Interviewer: The target is an ACT domain-containing protein from Euryarchaeota, with this sequence: MKHLKILSVFIENKPKRLSKIIEELSKEGLFISGLAIADAGDFGIVRLILNDVKKGASILSKHEMIANIQDVVGVNVNNATISEIAKILGENNVNIEDALGFGFIDNEKILVLKVDNIELANKVLSKEGFKIY

The starting nanobody is: QVQLVESGGGLVQAGGSLRLSCAASGITISDLIMGWYRQAPGKERELVAGILVAENVLYYADSVKGRFTISRDNAKNTVYLQMNSLKPEDTAVYYCAAFDMSSSREKYWGQGTQVTVSS

In silico complex, binder last:
């Protein structure tokens, strides 16, 4: 029912595009606790962990940037390895569609994953003793 | 073999509309980033619209925002560019491109389709 949400923004790879996104979000009091970039040369997909993704999307829309709010898995990795997480998900037939990177929530390091079945992923990881966000 | 085939280009008067299609074969677009580029004579090729197909994350260059719309039909393995309110400065060869961001990082290009906007 409650899923971690992130903001995904498609940007052109030109000087100052990323810094403008960060600047505009910060001006409105948003805290960016995680950032990942998937680069394709002429453009990239920027993924942001924010304290308020709806406000973030609204701010970017005012600057004519299209951003998607996406449901993801956030799992604590302070005392767990990526290989342990991947093994458990694979054994339970959860496909990891994308590894979006690392971030922080409440000073805890998290791994952010896009999966084909978020409810099942969160359930099996929680059952195995991982902290889910 | 991967092929991207553009269609829908042509001559149109300013203010008119065109719809470009890019049919892909040999690769499934649902996991790709698809883009429309254009190149006017004597200019560098520029990205005008893009889509991360799986997540429906869209991009438009400032020069085309509000006039162009990128979309796709996964069942037909096809990406579209609806171009409205066309201007003479939109005149260019339009290219479809596909980007596989896996470890291979492969890029595929179509042959291009000419769009000419008369005043």
């Amino acid at each position: 029912m409650k899923h971690l949400k992130i903001l995904s923004v498609f940007i052109e790879n030109k000087p100052k595009r990323l810094s403008k996104i960060i600047e505009e979000l910060s001006k409105e009091g948003l805290f960016i606790s995680g950032l990942a970039i998937a680069d394709a040369g002429d453009f990239g997909i920027v993924r942001l962990i924010l304290n308020d993704v709806k406000k973030g999307a609204s701010i970017l829309s005012k600057h004519e940037m299209i951003a998607n709010i996406q449901d993801v898995v956030g799992v604590n990795v302070n005392n767990a390895t990526i290989s342990e997480i991947a093994k458990i998900l694979g054994e339970n037939n959860v496909n990891i569609e994308d590894a979006l990177g690392f971030g922080f929530i409440d000073n805890e390091k998290i791994l952010v994953l896009k999966v084909d079945n978020i409810e099942l992923a969160n359930k099996v990881l929680s059952k195995e003793g991982f902290k889910i966000y | 073999q991967v092929q991207l085939v553009e269609s829908g280009g042509g001559l149109v008067q300013a203010g008119g509309s065109l719809r470009l299609s890019c049919a892909a074969s040999g690769i499934t677009i649902s996991d790709l980033i698809m883009g429309w580029y254009r190149q006017a004579p004597g200019k560098e090729r520029e990205l005008v619209a893009g889509i991360l197909v799986a997540e429906n994350v869209l991009y438009y260059a400032d020069s085309v925002k509000g006039r162009f719309t990128i979309s796709r039909d996964n069942a037909k393995n096809t990406v579209y560019l609806q171009m409205n309110s066309l201007k003479p400065e939109d005149t260019a060869v339009y290219y479809c491109a596909a980007f596989d961001m896996s470890s291979s990082r492969e890029k595929y290009w179509g042959q291009g389709t000419q769009v000419t906007v008369s005043s």

Designer: Every structure and every effect on binding here comes from computational prediction, not from measurement.

Interviewer: Numbering straight along each chain, what does F99Q do in the nanobody's CDR3?

Designer: It is predicted to bind about as well as the starting design, which remains our reference. The mutation trades an aromatic ring for a polar amide, but neither version has a reliable pose on the target, so there are no contacts to compare.

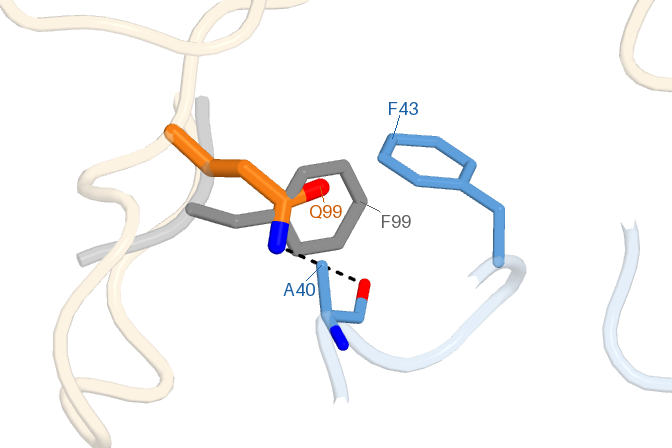
F99Q near target A40 and F43, with the old side chain in gray, the new one in orange and target residues in blue. Each close-up shows one of several predicted models, with close polar atoms joined by dashes; the text counts only contacts that most of the models share.

Interviewer: What about L52V, in CDR2?

Designer: That mutant is a poorer predicted binder. Valine is shorter than leucine and branches closer to the backbone. With the placement still uncertain, I can't tie the loss to a particular contact.

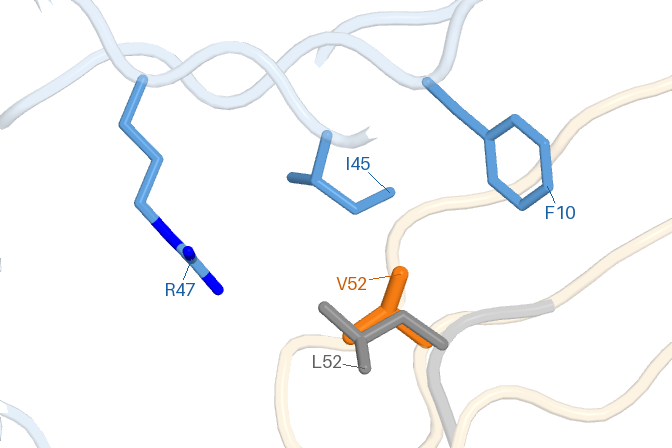
L52V, with target F10, I45 and R47.

Interviewer: And L58I/F99R, which changes both CDR2 and CDR3?

Designer: The pair underperforms in silico. One mutation reshapes a hydrophobic side chain and the other adds a positive charge. No convincing pose emerges, and their effects can't be separated.

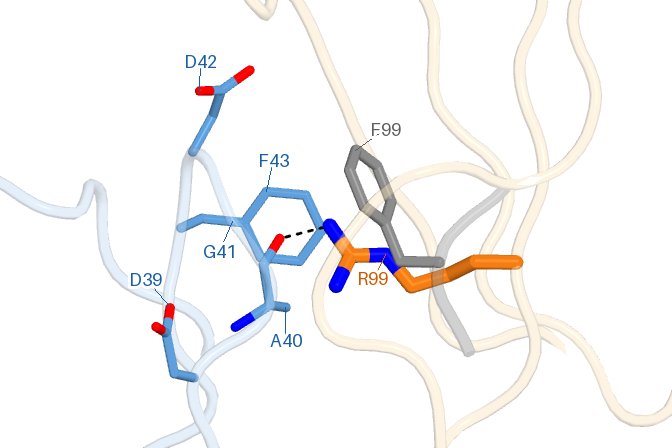
F99R, with target D39, A40, G41, D42 and F43.

Interviewer: How does F99N fare?

Designer: It is predicted to bind worse, and the binding mode stays unresolved. Neither glutamine nor the shorter asparagine helps at 99, which hints that a polar amide offers little there.

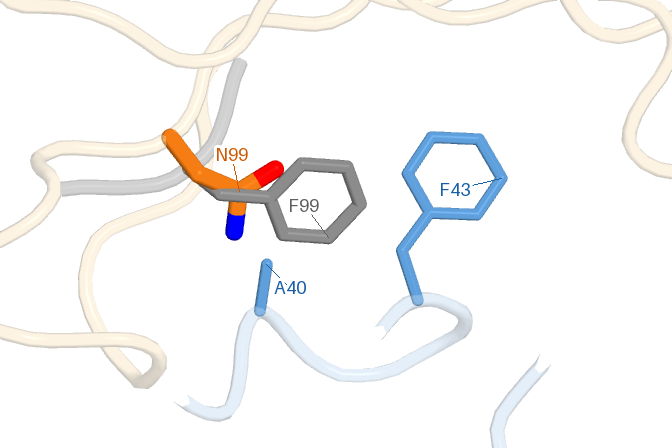
F99N, with target A40 and F43.

Interviewer: What happens with F99Y/M101L, both in CDR3?

Designer: This mutant outperforms the starting design in silico and becomes the reference. The nanobody now has a credible pose, with both Y99 and L101 resting against target A40. Tyrosine keeps the ring while adding a hydroxyl, and leucine is a less flexible hydrophobe than methionine. Either could suit alanine's small nonpolar surface, but they arrive together, so neither gets the credit alone.

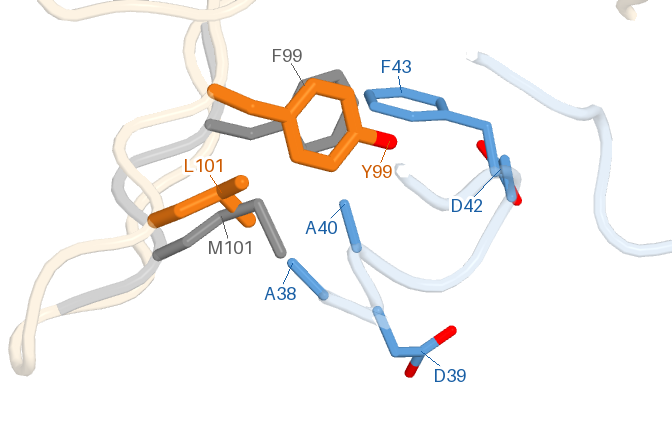
F99Y/M101L, with target A38, D39, A40, D42 and F43.

Interviewer: On that background, what does Y59W do in CDR2?

Designer: It is a poorer predicted binder. The nanobody's Y59 lies against target F10 and E12 and hydrogen bonds to E12. With tryptophan, the pose becomes uncertain again. Losing the hydroxyl or fitting a larger ring may be more than this version of the interface can tolerate.

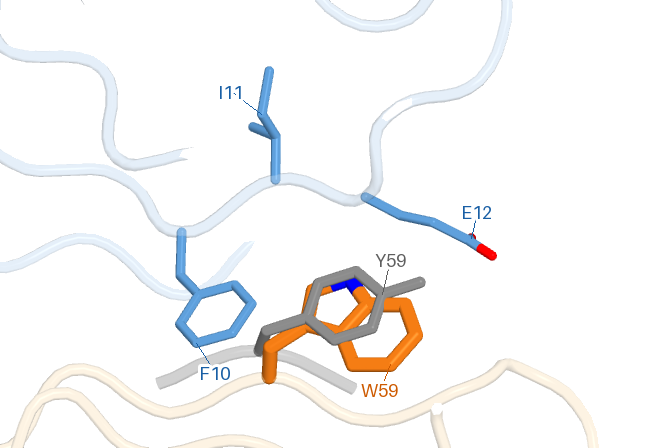
Y59W, with target F10, I11 and E12.

Interviewer: How about E55N/V57Y, in the same loop?

Designer: It is predicted to bind far worse. In the reference, the nanobody's E55 forms salt bridges with target R47 and K114, a backbone hydrogen bond with N68, and both a hydrogen bond and packing with Q70. Its V57 nestles against target S8, V9, F10 and N68. The mutant has no dependable pose. Asparagine removes the charge and tyrosine may crowd the strand surface, so either or both could be responsible.

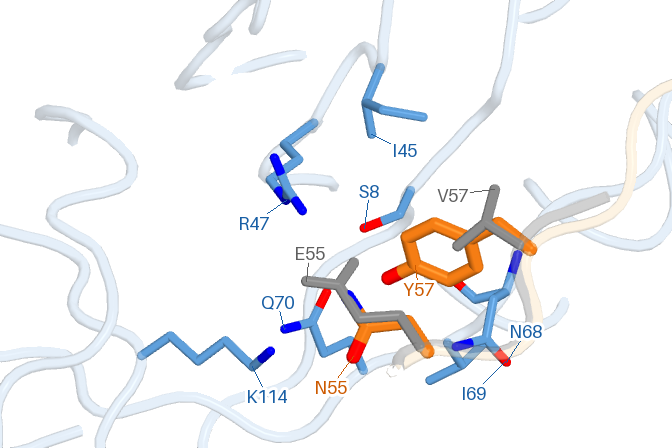
E55N/V57Y laid onto the earlier design's pose, with target S8, R47, N68, Q70 and K114.

Interviewer: And V57L?

Designer: This one is a better predicted binder, and it carries forward along with F99Y/M101L. Leucine touches the same target residues as valine: S8, V9, F10 and N68. With no new partner to explain the gain, my inference is that its extra carbon and longer reach fill that space more snugly.

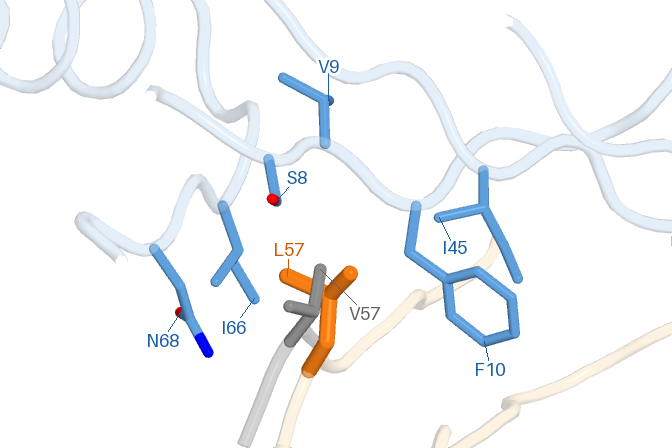
V57L, with target S8, V9, F10, I45, I66 and N68.

Interviewer: What does L58I do next door?

Designer: Predicted binding is essentially unchanged, so the reference stays. The nanobody's L58 only grazes target F10 and I66, whereas isoleucine makes firmer contact with I66. However, the backbone hydrogen bond between nanobody E55 and target N68 disappears. The gain and the loss may cancel.

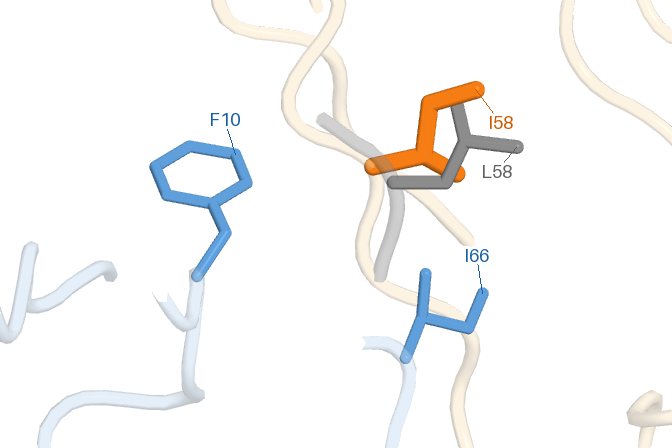
L58I, with target F10 and I66.

Interviewer: What about Y59W now that L57 is present?

Designer: It performs about level with the reference in silico and isn't kept. Both rings cover target F10, I11, E12 and F43, but tryptophan lacks the hydrogen bond to E12. Elsewhere, nanobody I33 gains contact with target A40, while nanobody D62 comes close to the like-charged target E64. The pose survives this time, perhaps because L57 steadies the loop.

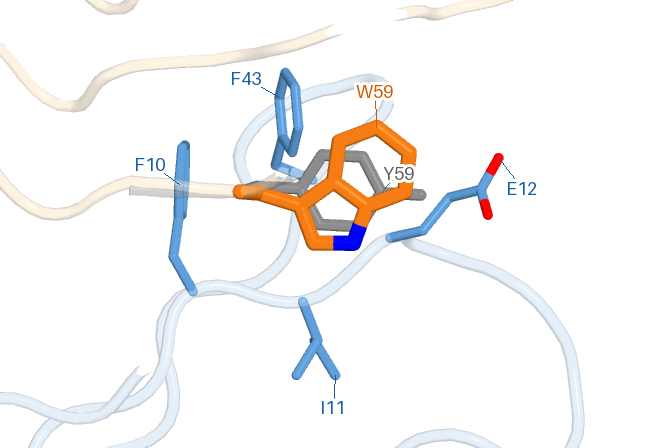
Y59W, with target F10, I11, E12 and F43.

Interviewer: How does L52M compare?

Designer: It is predicted to bind better and becomes the reference, keeping F99Y, M101L and V57L. Leucine at 52 only brushes target F10, I45 and R47, while methionine settles against I45. A longer, unbranched side chain can plausibly reach that hydrophobic surface more easily. That would also fit the earlier loss with the shorter valine, though that mutant has no pose to check.

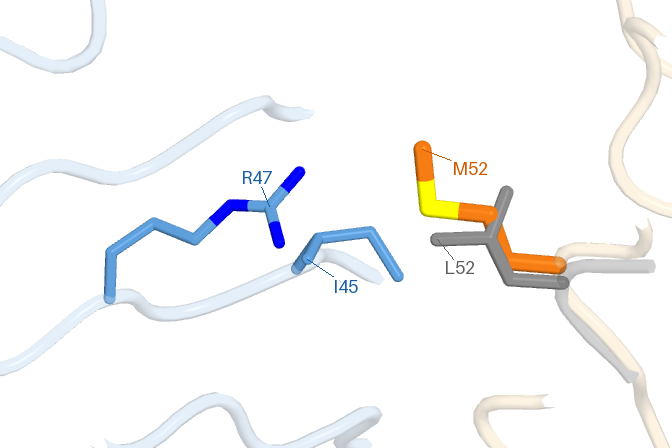
L52M, with target I45 and R47.

Interviewer: And L58I/Y59W on that background?

Designer: The pair is neither a better nor a poorer predicted binder, and the reference stands. I58 meets target I66, and W59 extends tyrosine's contacts from F10 and E12 to include I11 and F43, without the hydrogen bond to E12. Nanobody I33, M52 and Y99 pick up target A40, F10 and G41, respectively. In exchange, I33 leaves target I45, and E55 loses its backbone bond to N68 and its packing against Q70. The contacts seem to be redistributed with no net benefit.

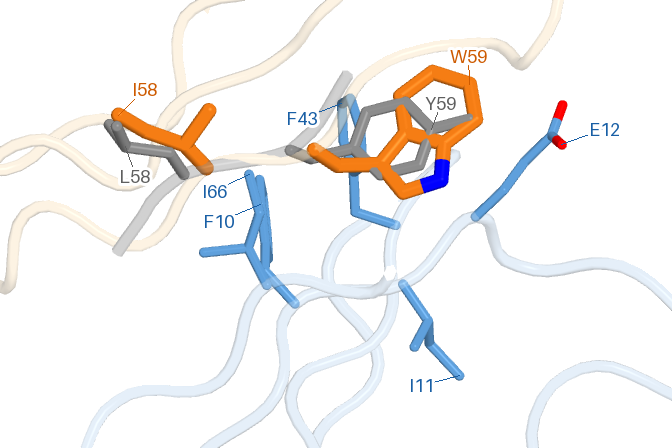
L58I/Y59W, with target F10, I11, E12, F43 and I66.

Interviewer: What does I33V do in CDR1?

Designer: It underperforms the reference in silico. Isoleucine spans target F10, F43 and I45, while valine keeps both phenylalanines but exchanges I45 for A40. Nanobody L47 and M52 gain contacts with target E12 and F10. Meanwhile, nanobody E55 loses its salt bridge to K114, its backbone bond to N68 and its packing against Q70, and it approaches the negatively charged target D98. Removing one carbon appears to shift the nanobody enough to disturb that polar network.

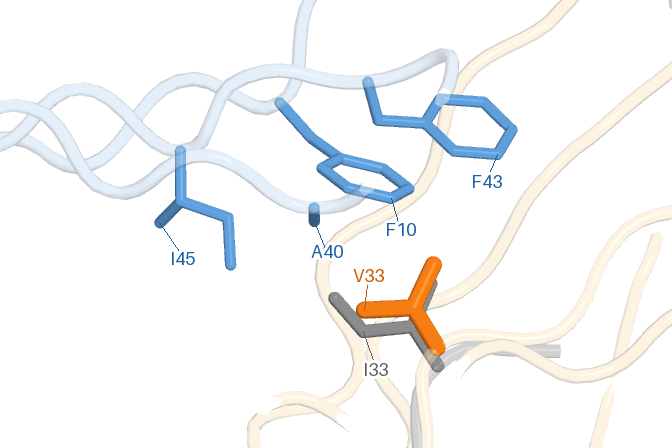
I33V, with target F10, A40, F43 and I45.

Interviewer: What about L58I alone, with M52 in place?

Designer: Here it is predicted to bind worse. I58 again contacts target I66, nanobody M52 gains F10, and Y59 gains I11 and F43. But nanobody I33 comes away from target I45, and E55 gives up its backbone bond to N68 and its packing against Q70. That backbone bond is lost in every L58I mutant with a clear pose, suggesting that branching near the backbone at 58 pulls the loop out of its preferred position.

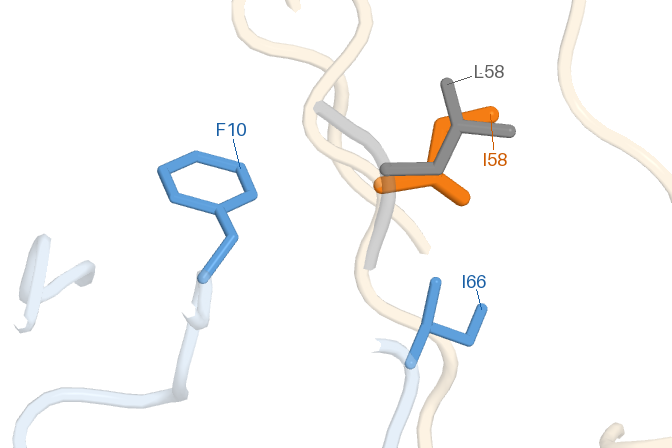
L58I, with target F10 and I66.

Interviewer: How does E55D fare?

Designer: It is a much poorer predicted binder. Aspartate keeps the salt bridges to target R47 and K114 and the hydrogen bonds to N68 and Q70, losing only the packing against Q70. That hardly explains so large a drop. One possibility is that the shorter side chain reaches the same partners with strained geometry, so the charge alone isn't enough.

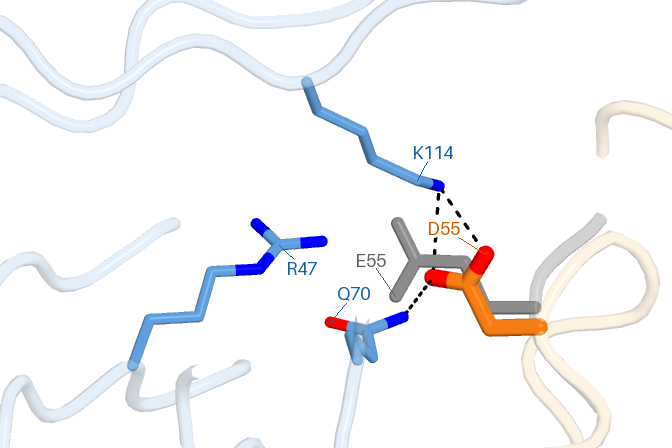
E55D, with target R47, Q70 and K114.

Interviewer: And L101V, in CDR3?

Designer: That mutant is predicted to bind worse. In the current reference, L101 makes only light contact with target A38 and I45, and valine has no consistent contact at all. Even a glancing hydrophobic contact may contribute, or leucine may help shape the loop.

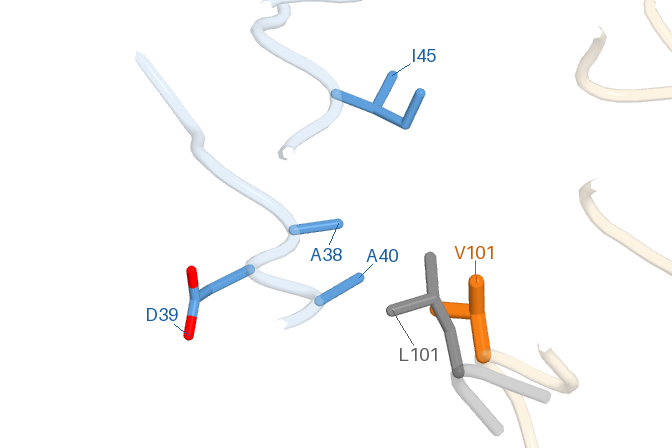
L101V, with target A38, D39, A40 and I45.

Interviewer: Which design comes out best overall?

Designer: The one carrying L52M/V57L/F99Y/M101L. It is predicted to bind far better than the starting nanobody, although confidence in its modelled interface is only moderate. Its sequence is: QVQLVESGGGLVQAGGSLRLSCAASGITISDLIMGWYRQAPGKERELVAGIMVAENLLYYADSVKGRFTISRDNAKNTVYLQMNSLKPEDTAVYYCAAYDLSSSREKYWGQGTQVTVSS

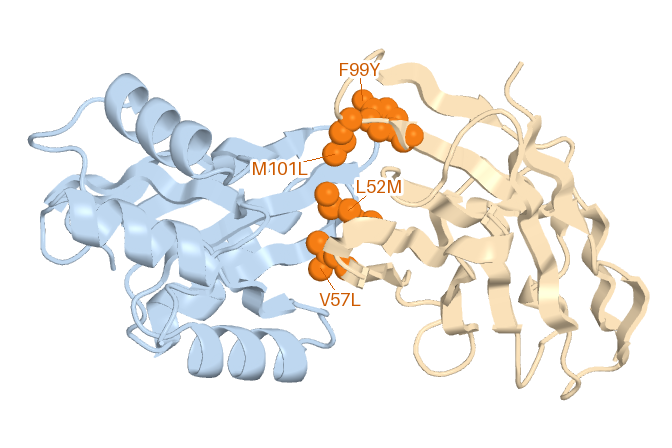
The whole final complex, with the target in pale blue, the nanobody in pale orange and the side chains at 52, 57, 99 and 101 as orange spheres.

Interviewer: So what does this target want from a binder?

Designer: The predictions favor hydrophobic side chains with enough reach to cover the strand surface around target F10, F43 and I45. Nanobody I33 spans all three, M52 meets I45, and L57 fits against S8, V9, F10, I45 and N68. Y59 supplies a ring for target F10 and a hydrogen bond for E12. In CDR3, they favor the pairing of Y99, which lies against target A40 and F43, with leucine at 101.

Beside that surface, they favor glutamate at 55, whose charge and length suit target R47, K114 and Q70, with backbone hydrogen bonds linking nanobody E55 and N56 to target N68. Other modelled contacts are untested by mutation. Nanobody Y37 and K107 engage target D42, R105 hydrogen bonds to the backbone of D39, and framework residues L47, Y60 and K65 meet target F43, I66 and E64, respectively.

The predictions argue against shortening the side chains at 33, 52, 55 or 101. Isoleucine at 58, tryptophan at 59 and polar amides at 99 are neutral at best. Above all, they favor packing that leaves the network around nanobody E55 intact, since extra contacts bring no predicted gain in the mutants that disturb it.